Student: How does a nanobody grip a surface where greasy side chains lie among charged groups and exposed backbone? The target is a STAS/SEC14 domain-containing protein from Oceanospirillales.

Target: MLSILPDTAGDLIVVQASDSLTADDYKDVLVPLIEEKLPTYGPLRVVIYLDPSFTGMEAGAIWEDAKLGLSHTEDFLRVALVGGPDWIEWATKLGNHLIKGETQHFEERQFLQALHWVDDAKA

Starting nanobody: QLQLVESGGGLVQPGGSLRLSCEASGFTLSGSLTYWYRQAPGKQRELVAFIGSSDITSYADSVKGRFTISRDNAKNTVYLQMNSLRPEDTAIYYCVTYLRRGRTSETYWGKGTPVTVSS

A model of the two together, with the target as the first chain:
Amino acid sequence: MLSILPDTAGDLIVVQASDSLTADDYKDVLVPLIEEKLPTYGPLRVVIYLDPSFTGMEAGAIWEDAKLGLSHTEDFLRVALVGGPDWIEWATKLGNHLIKGETQHFEERQFLQALHWVDDAKA
Amino acid sequence: QLQLVESGGGLVQPGGSLRLSCEASGFTLSGSLTYWYRQAPGKQRELVAFIGSSDITSYADSVKGRFTISRDNAKNTVYLQMNSLRPEDTAIYYCVTYLRRGRTSETYWGKGTPVTVSS
Repeated sequence: MLSILPDTAGDLIVVQASDSLTADDYKDVLVPLIEEKLPTYGPLRVVIYLDPSFTGMEAGAIWEDAKLGLSHTEDFLRVALVGGPDWIEWATKLGNHLIKGETQHFEERQFLQALHWVDDAKA
Repeated sequence: QLQLVESGGGLVQPGGSLRLSCEASGFTLSGSLTYWYRQAPGKQRELVAFIGSSDITSYADSVKGRFTISRDNAKNTVYLQMNSLRPEDTAIYYCVTYLRRGRTSETYWGKGTPVTVSS
């Protein structure tokens, strides 16, 4: 499940990922939010906070994530993945191959550092 | 019915300490995401501390080592212990909680508690 966190504003998207991610999480939550913001703010900055309850992605969600990255390769300046299971580090490396911007993994205790890191490209 | 109430703000000398409280009514803080923000006059709001659903914490670099966020589930309260206070910590401090309810989510804001650090 994806939920929009209150840090979301302007060109910044902050979402919580919990339990299992589905294709509908991307189609109903993430994609509409990206498409709403792109015309107004240009390239976006994304933080994905992976809740301790997060277990993984359904195959449909994996497909939607790849489609989003490949259809928007220049639309993401920085993507931070915060927390999650050990395999997230490998997913972060794969994400760096899907978009032109940077994707980086942060541990849960680094959530505020991740927020600053995505924002630094404005400076 | 559902609300957050901050308390514990006040006037303190540099080097002093304060403990802010954020008590929830009508819902439980266990398993929630709780944030402390601060806003000084004429400045943008700054996120200073975060506690996740599993009680793992994160801090802004400007307060790391001086501030500690914690949760007491028995009292349904999140605390911000502020030590070694400096004049630049002067601000209104806001507690914000993000609560997941199934497929929906709700954000609750406190009204703020003022903190002044001055000699």

Tutor: It must cover the greasy parts while giving polar groups partners to replace water. All structures and binding effects here are computed, not measured. Numbering is sequential along each chain, and each trial mutates the best design so far, the template.

Student: Binder F50 lies against target Y49, F111 and L112, while binder S58 hydrogen-bonds to the target backbone at R109, F111 and L112. True or false: F50M with S58Y strengthens binding.

Tutor: False; predicted binding gets far weaker. No reliable complex emerges. Tyrosine may be too bulky for serine's place, though either mutation could be responsible.

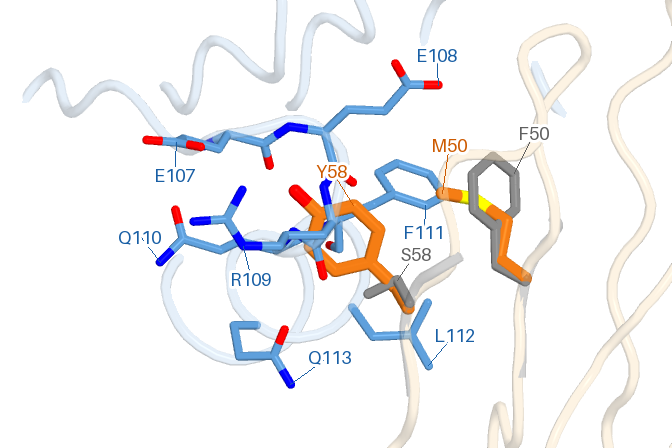
S58Y and F50M overlaid on the template's pose near target R109, F111 and L112, with old side chains gray, new ones orange and target residues blue. Here and below, any dashes link polar atoms that lie close in one sampled model; the text goes by what most predictions agree on, which may be fewer bonds.

Student: Binder I56 rests on target E108 and R109. How would you rate I56S plus S58D, at that backbone-binding serine?

Tutor: Strongly negative, by prediction. The binder's placement becomes uncertain, perhaps because aspartate cannot donate hydrogen bonds to backbone carbonyls.

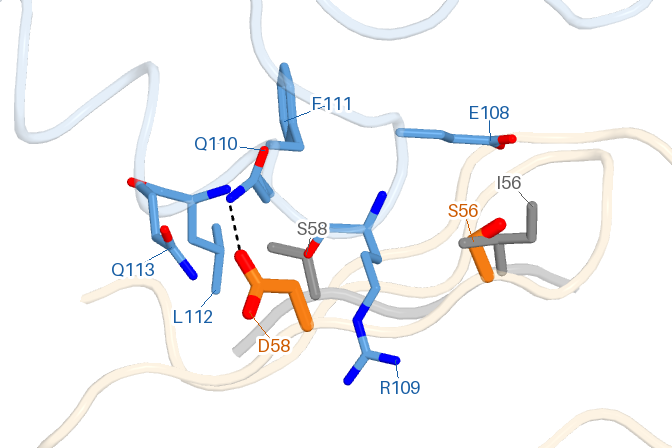
S58D and I56S beside target E108 through Q113.

Student: Binder L33 touches target L5 and Y49, and binder S105 grazes target I4. Would L33R with S105T raise or lower binding?

Tutor: Lower it sharply in the prediction, leaving no dependable pose. Burying arginine's charge against a hydrophobic patch is the likelier cause.

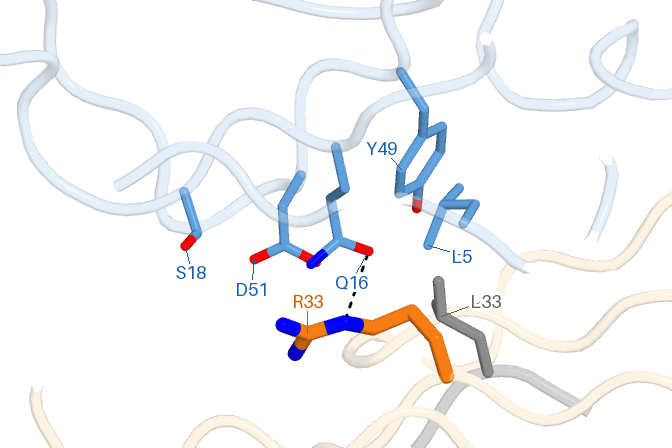
L33R near target L5, Q16 and Y49.

Student: Binder S54 meets target P52, and binder I56 meets target E108 and R109. True or false: S54E with I56T strengthens binding.

Tutor: True, predicted binding improves, and both mutations enter the template. Those contacts persist, and T56 adds a hydrogen bond to target E108. Threonine plausibly suits this charged patch by combining a branched shape with a hydroxyl, though E54 may contribute.

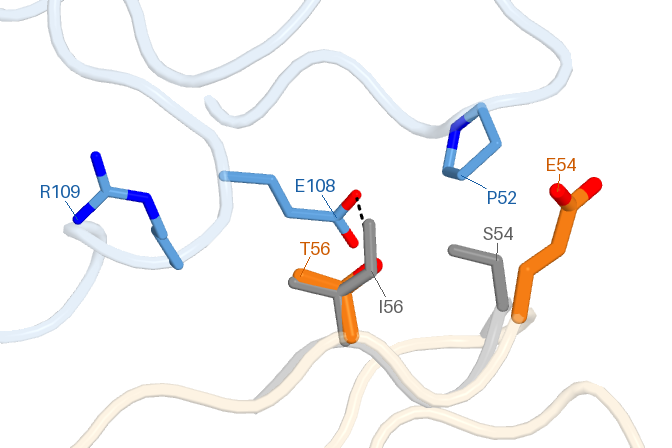
I56T and S54E with target P52, E108 and R109.

Student: Binder T107 sits on target P6. How does T107W rate alongside F50M, at the phenylalanine touching target Y49, F111 and L112?

Tutor: Very negative for computed affinity. W107 reaches target L5, P6 and the I4 backbone, but M50 keeps only target F111. Binder Y98 loses its packing and binder T56 its hydrogen bond. Tryptophan may displace a neighbour while methionine covers too little.

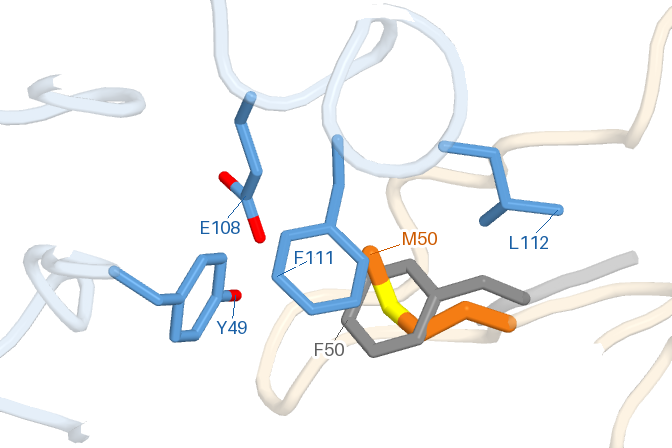
F50M facing target Y49, F111 and L112.

Student: Binder S58 bonds to the target backbone, while binder T104 has no steady partner. Would S58D with T104R raise or lower binding?

Tutor: It is expected to lower it greatly, with no trustworthy pose. Both trials containing S58D end this way, which casts suspicion on the aspartate.

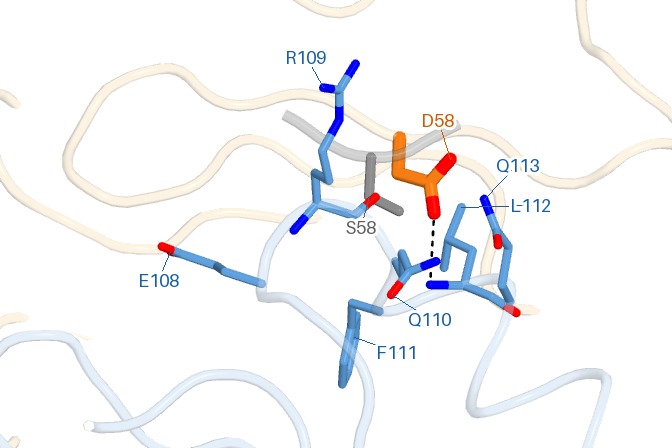
S58D near target R109, F111 and L112.

Student: Binder Y98 covers target L5 and P6, and binder R103 brushes target M1. True or false: Y98Q with R103I strengthens binding.

Tutor: False; predicted binding is essentially unchanged, so the template stays. Q98 touches target L5 and bonds to the target's I4 backbone, while binder Y35 loses its bond to target D7 and its contact with F111. Gains and losses may cancel.

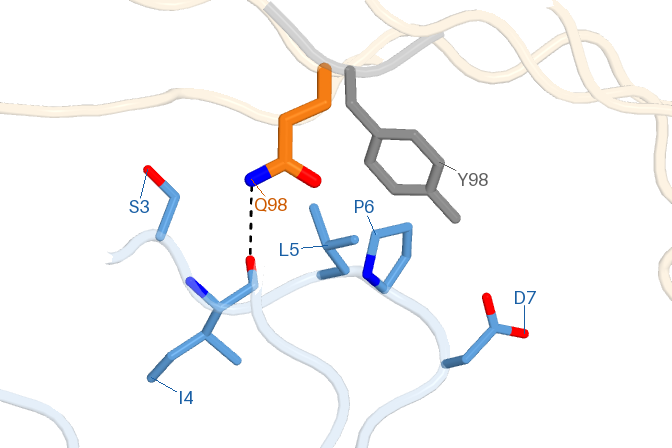
Y98Q alongside target S3 through D7.

Student: Binder T57 skims target R109, and binder T107 contacts target P6. How do T57W and T107W rate together?

Tutor: Heavily negative, as modelled. No convincing complex forms, possibly because two large rings need more room than the threonines leave.

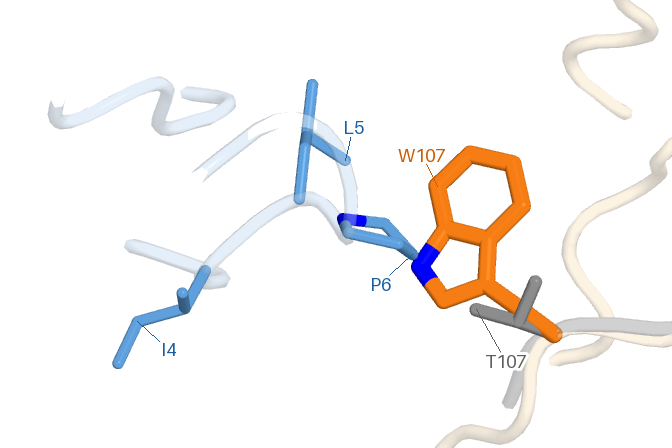
T107W overlaid on the template's pose beside target I4, L5 and P6.

Student: Binder E54 touches target P52, and binder T56 bonds to target E108. Would E54S with T56V raise or lower binding?

Tutor: Lower it, the prediction says. Packing survives, but the hydrogen bond goes. Valine resembles threonine without the hydroxyl, suggesting that group matters, although losing E54 could count too.

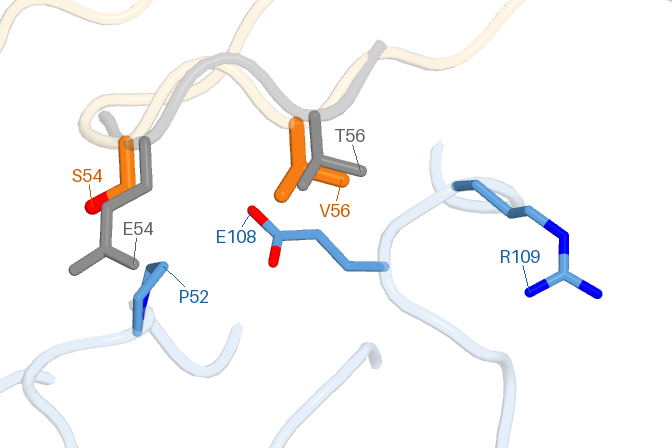
T56V and E54S with target P52, E108 and R109.

Student: Binder G52 lies just within reach of target Y49 and E108, and binder R100 touches target M1 and bonds to S18. True or false: G52V with R100E strengthens binding.

Tutor: False; modelled binding is much weaker, without a settled pose. Valine may crowd the glycine's space, and glutamate may be repelled by target D19.

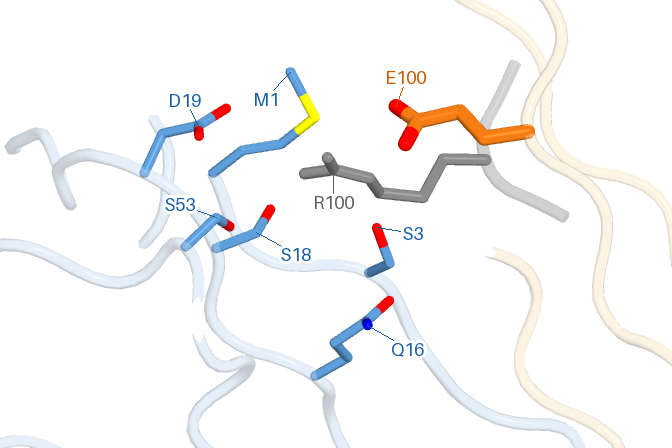
R100E overlaid on the template's pose near target M1, S18 and D19.

Student: Binder S53 and T56 hydrogen-bond to target D51 and E108, respectively. How would you rate S53G with T56I?

Tutor: Negative for predicted affinity. Both bonds vanish, and new contacts elsewhere, including a bond from binder T57 to target R109, apparently fail to compensate. These carboxylates seem to prefer hydroxyl partners.

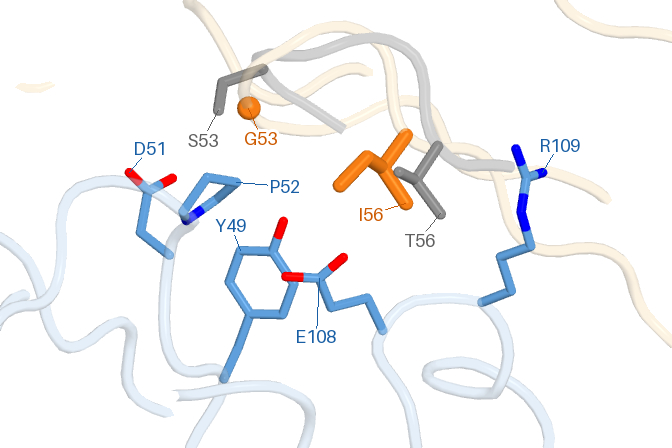
T56I and S53G near target D51, E108 and R109.

Student: Binder G52 only grazes target Y49 and E108, as binder R103 does target M1. Would G52D with R103Y raise or lower binding?

Tutor: A steep drop is predicted, and the binder has no clear placement. Aspartate near target D51 and E108 could bring both crowding and repulsion.

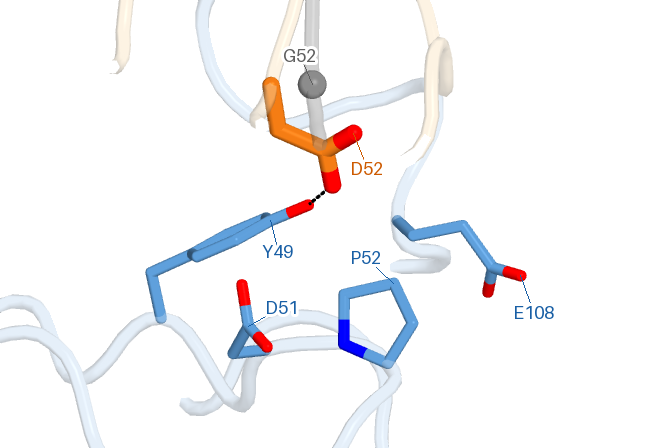
G52D among target Y49, D51, P52 and E108.

Student: Binder T34 has no lasting target contact, and binder T57 skims target R109. True or false: T34S with T57P strengthens binding.

Tutor: True, computed binding improves, and both join the template. Neither gains a contact, and binder Y35 loses target F111, so contacts don't explain it. Proline might steady the loop between binder T56 and S58.

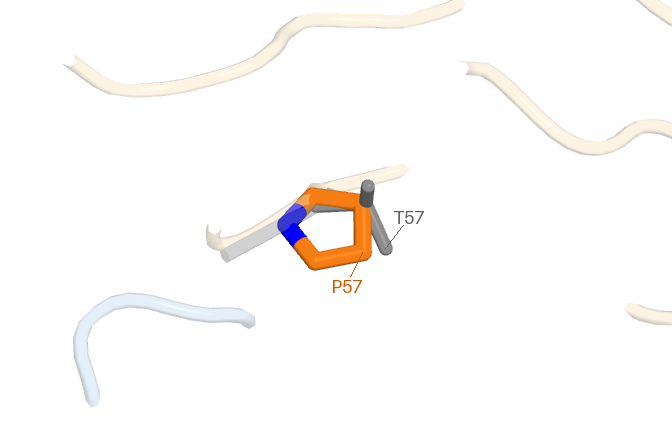
T57P, with no target residue close enough to draw.

Student: Binder S58 still bonds to the target backbone, and binder G102 brushes target M1. How does S58T with G102V rate?

Tutor: Strongly negative in the prediction, with no credible pose. Threonine keeps the hydroxyl, so its extra methyl may not fit, or valine may distort CDR3.

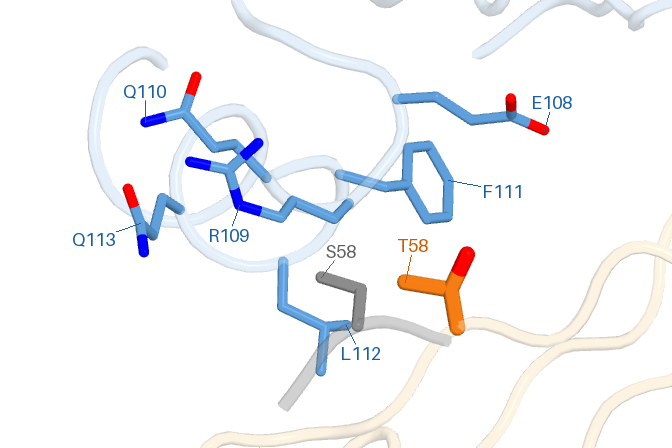
S58T beside target R109, F111 and L112.

Student: Binder Y98 lies over target L5 and P6, while binder R101 has no regular partner. Would Y98H with R101S raise or lower binding?

Tutor: Raise it, by prediction, and the template takes both. H98 keeps target L5 and hydrogen-bonds to S3, while binder S101 stays unengaged. Binder L33, V96 and R100 gain packing against target Q16, P6 and S18, respectively. The smaller polar ring may let the surfaces settle closer.

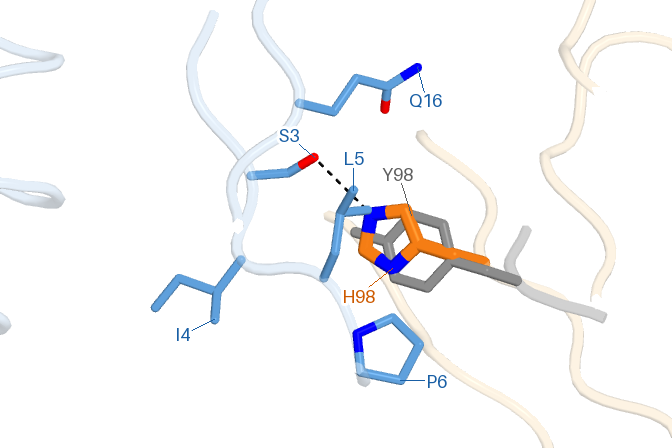
Y98H with target S3, L5, P6 and Q16.

Student: Take binder G52, near target Y49 and E108, and binder S58, on the target backbone. True or false: G52S with S58N strengthens binding.

Tutor: False; predicted binding is far weaker. Yet S52 bonds to target E108, and N58 to the target backbone at E108, Q110 and F111. Binder F50 and Y35 lose packing on target L112 and D7, respectively, so the new bonds may come at the expense of fit.

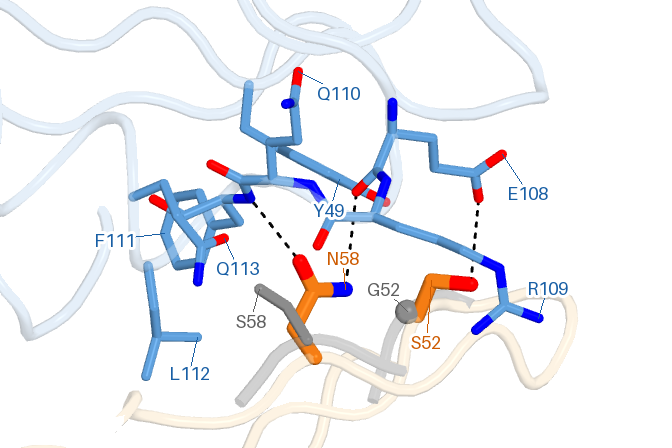
S58N and G52S near target Y49 and E108 through Q113.

Student: Binder Y59 bonds through its backbone to target Q113. Binder R100 contacts target M1 and S18 and now forms salt bridges with D19 and D51. How does Y59E with R100Y rate?

Tutor: Negative for expected affinity. E59 keeps the backbone bond, while Y100 lies along target M1, L2 and S3. Losing the salt bridges is the likelier cost.

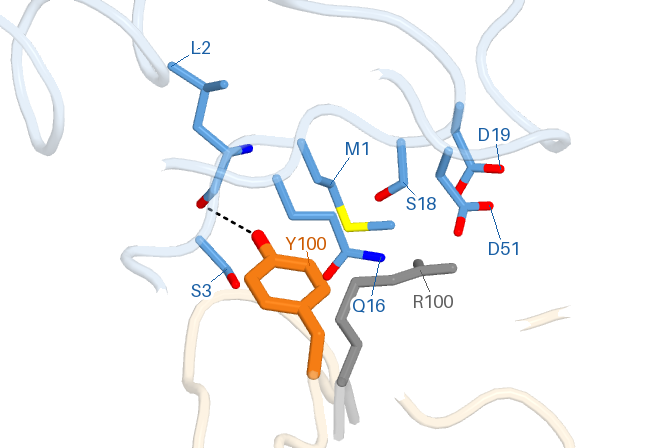
R100Y near target M1, S18, D19 and D51.

Student: Binder F50 spans target Y49, F111 and L112, and binder R103 now touches target M1 and pairs with D25. Would F50V with R103W raise or lower binding?

Tutor: Lower it, as computed. V50 no longer reaches target Y49, W103 lacks the salt bridge, and binder L33, Y35 and V96 lose some packing. Reduced hydrophobic cover and lost charge pairing may both matter.

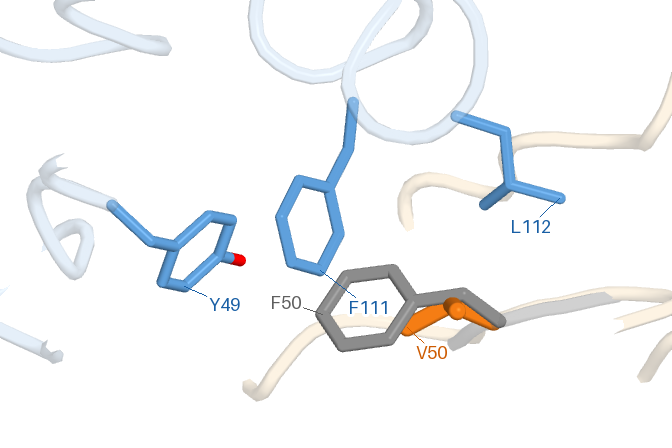
F50V facing target Y49, F111 and L112.

Student: Which design comes out best?

Tutor: The one carrying T34S, S54E, I56T, T57P, Y98H and R101S. It is predicted to bind far better than the start, with a confidently modelled interface.

Final nanobody: QLQLVESGGGLVQPGGSLRLSCEASGFTLSGSLSYWYRQAPGKQRELVAFIGSEDTPSYADSVKGRFTISRDNAKNTVYLQMNSLRPEDTAIYYCVTHLRSGRTSETYWGKGTPVTVSS

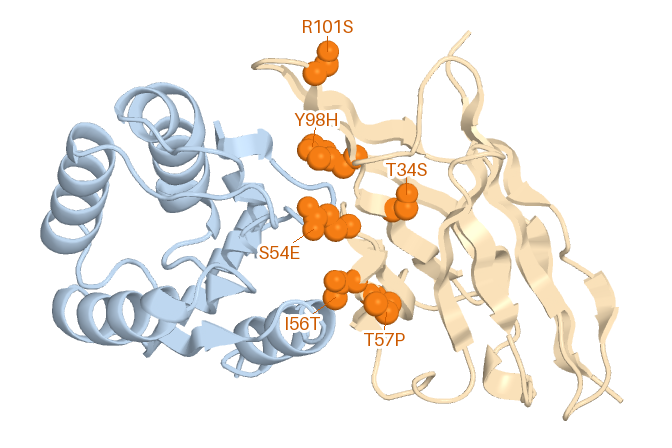
The whole final complex, with the target pale blue, the binder pale orange and side chains that differ from the start as orange spheres.

Student: So what does this target want from a binder?

Tutor: The predictions favor a hydrophobic centre, with binder L33, L47 and an aromatic F50 covering target L5, Y49, F111 and L112. Beside it, a small serine at binder 58 bonds to the target backbone. Polar partners surround this: binder Y35 and Y37 for target D7, binder S53 for target D51, binder D61 for target Q113, and binder H98 for target S3. Binder R100 and R103 supply positive charge for target D19, D51 and D25.

They also favor E54, T56 and P57 in the binder's CDR2, although T56's bond to target E108 is absent from the final model. Because mutations come in pairs, individual credit remains an inference. On the binder, the predictions argue against charge at 33, shrinking 50, enlarging 52 or 58, tryptophan at 107, and giving up arginines that form salt bridges.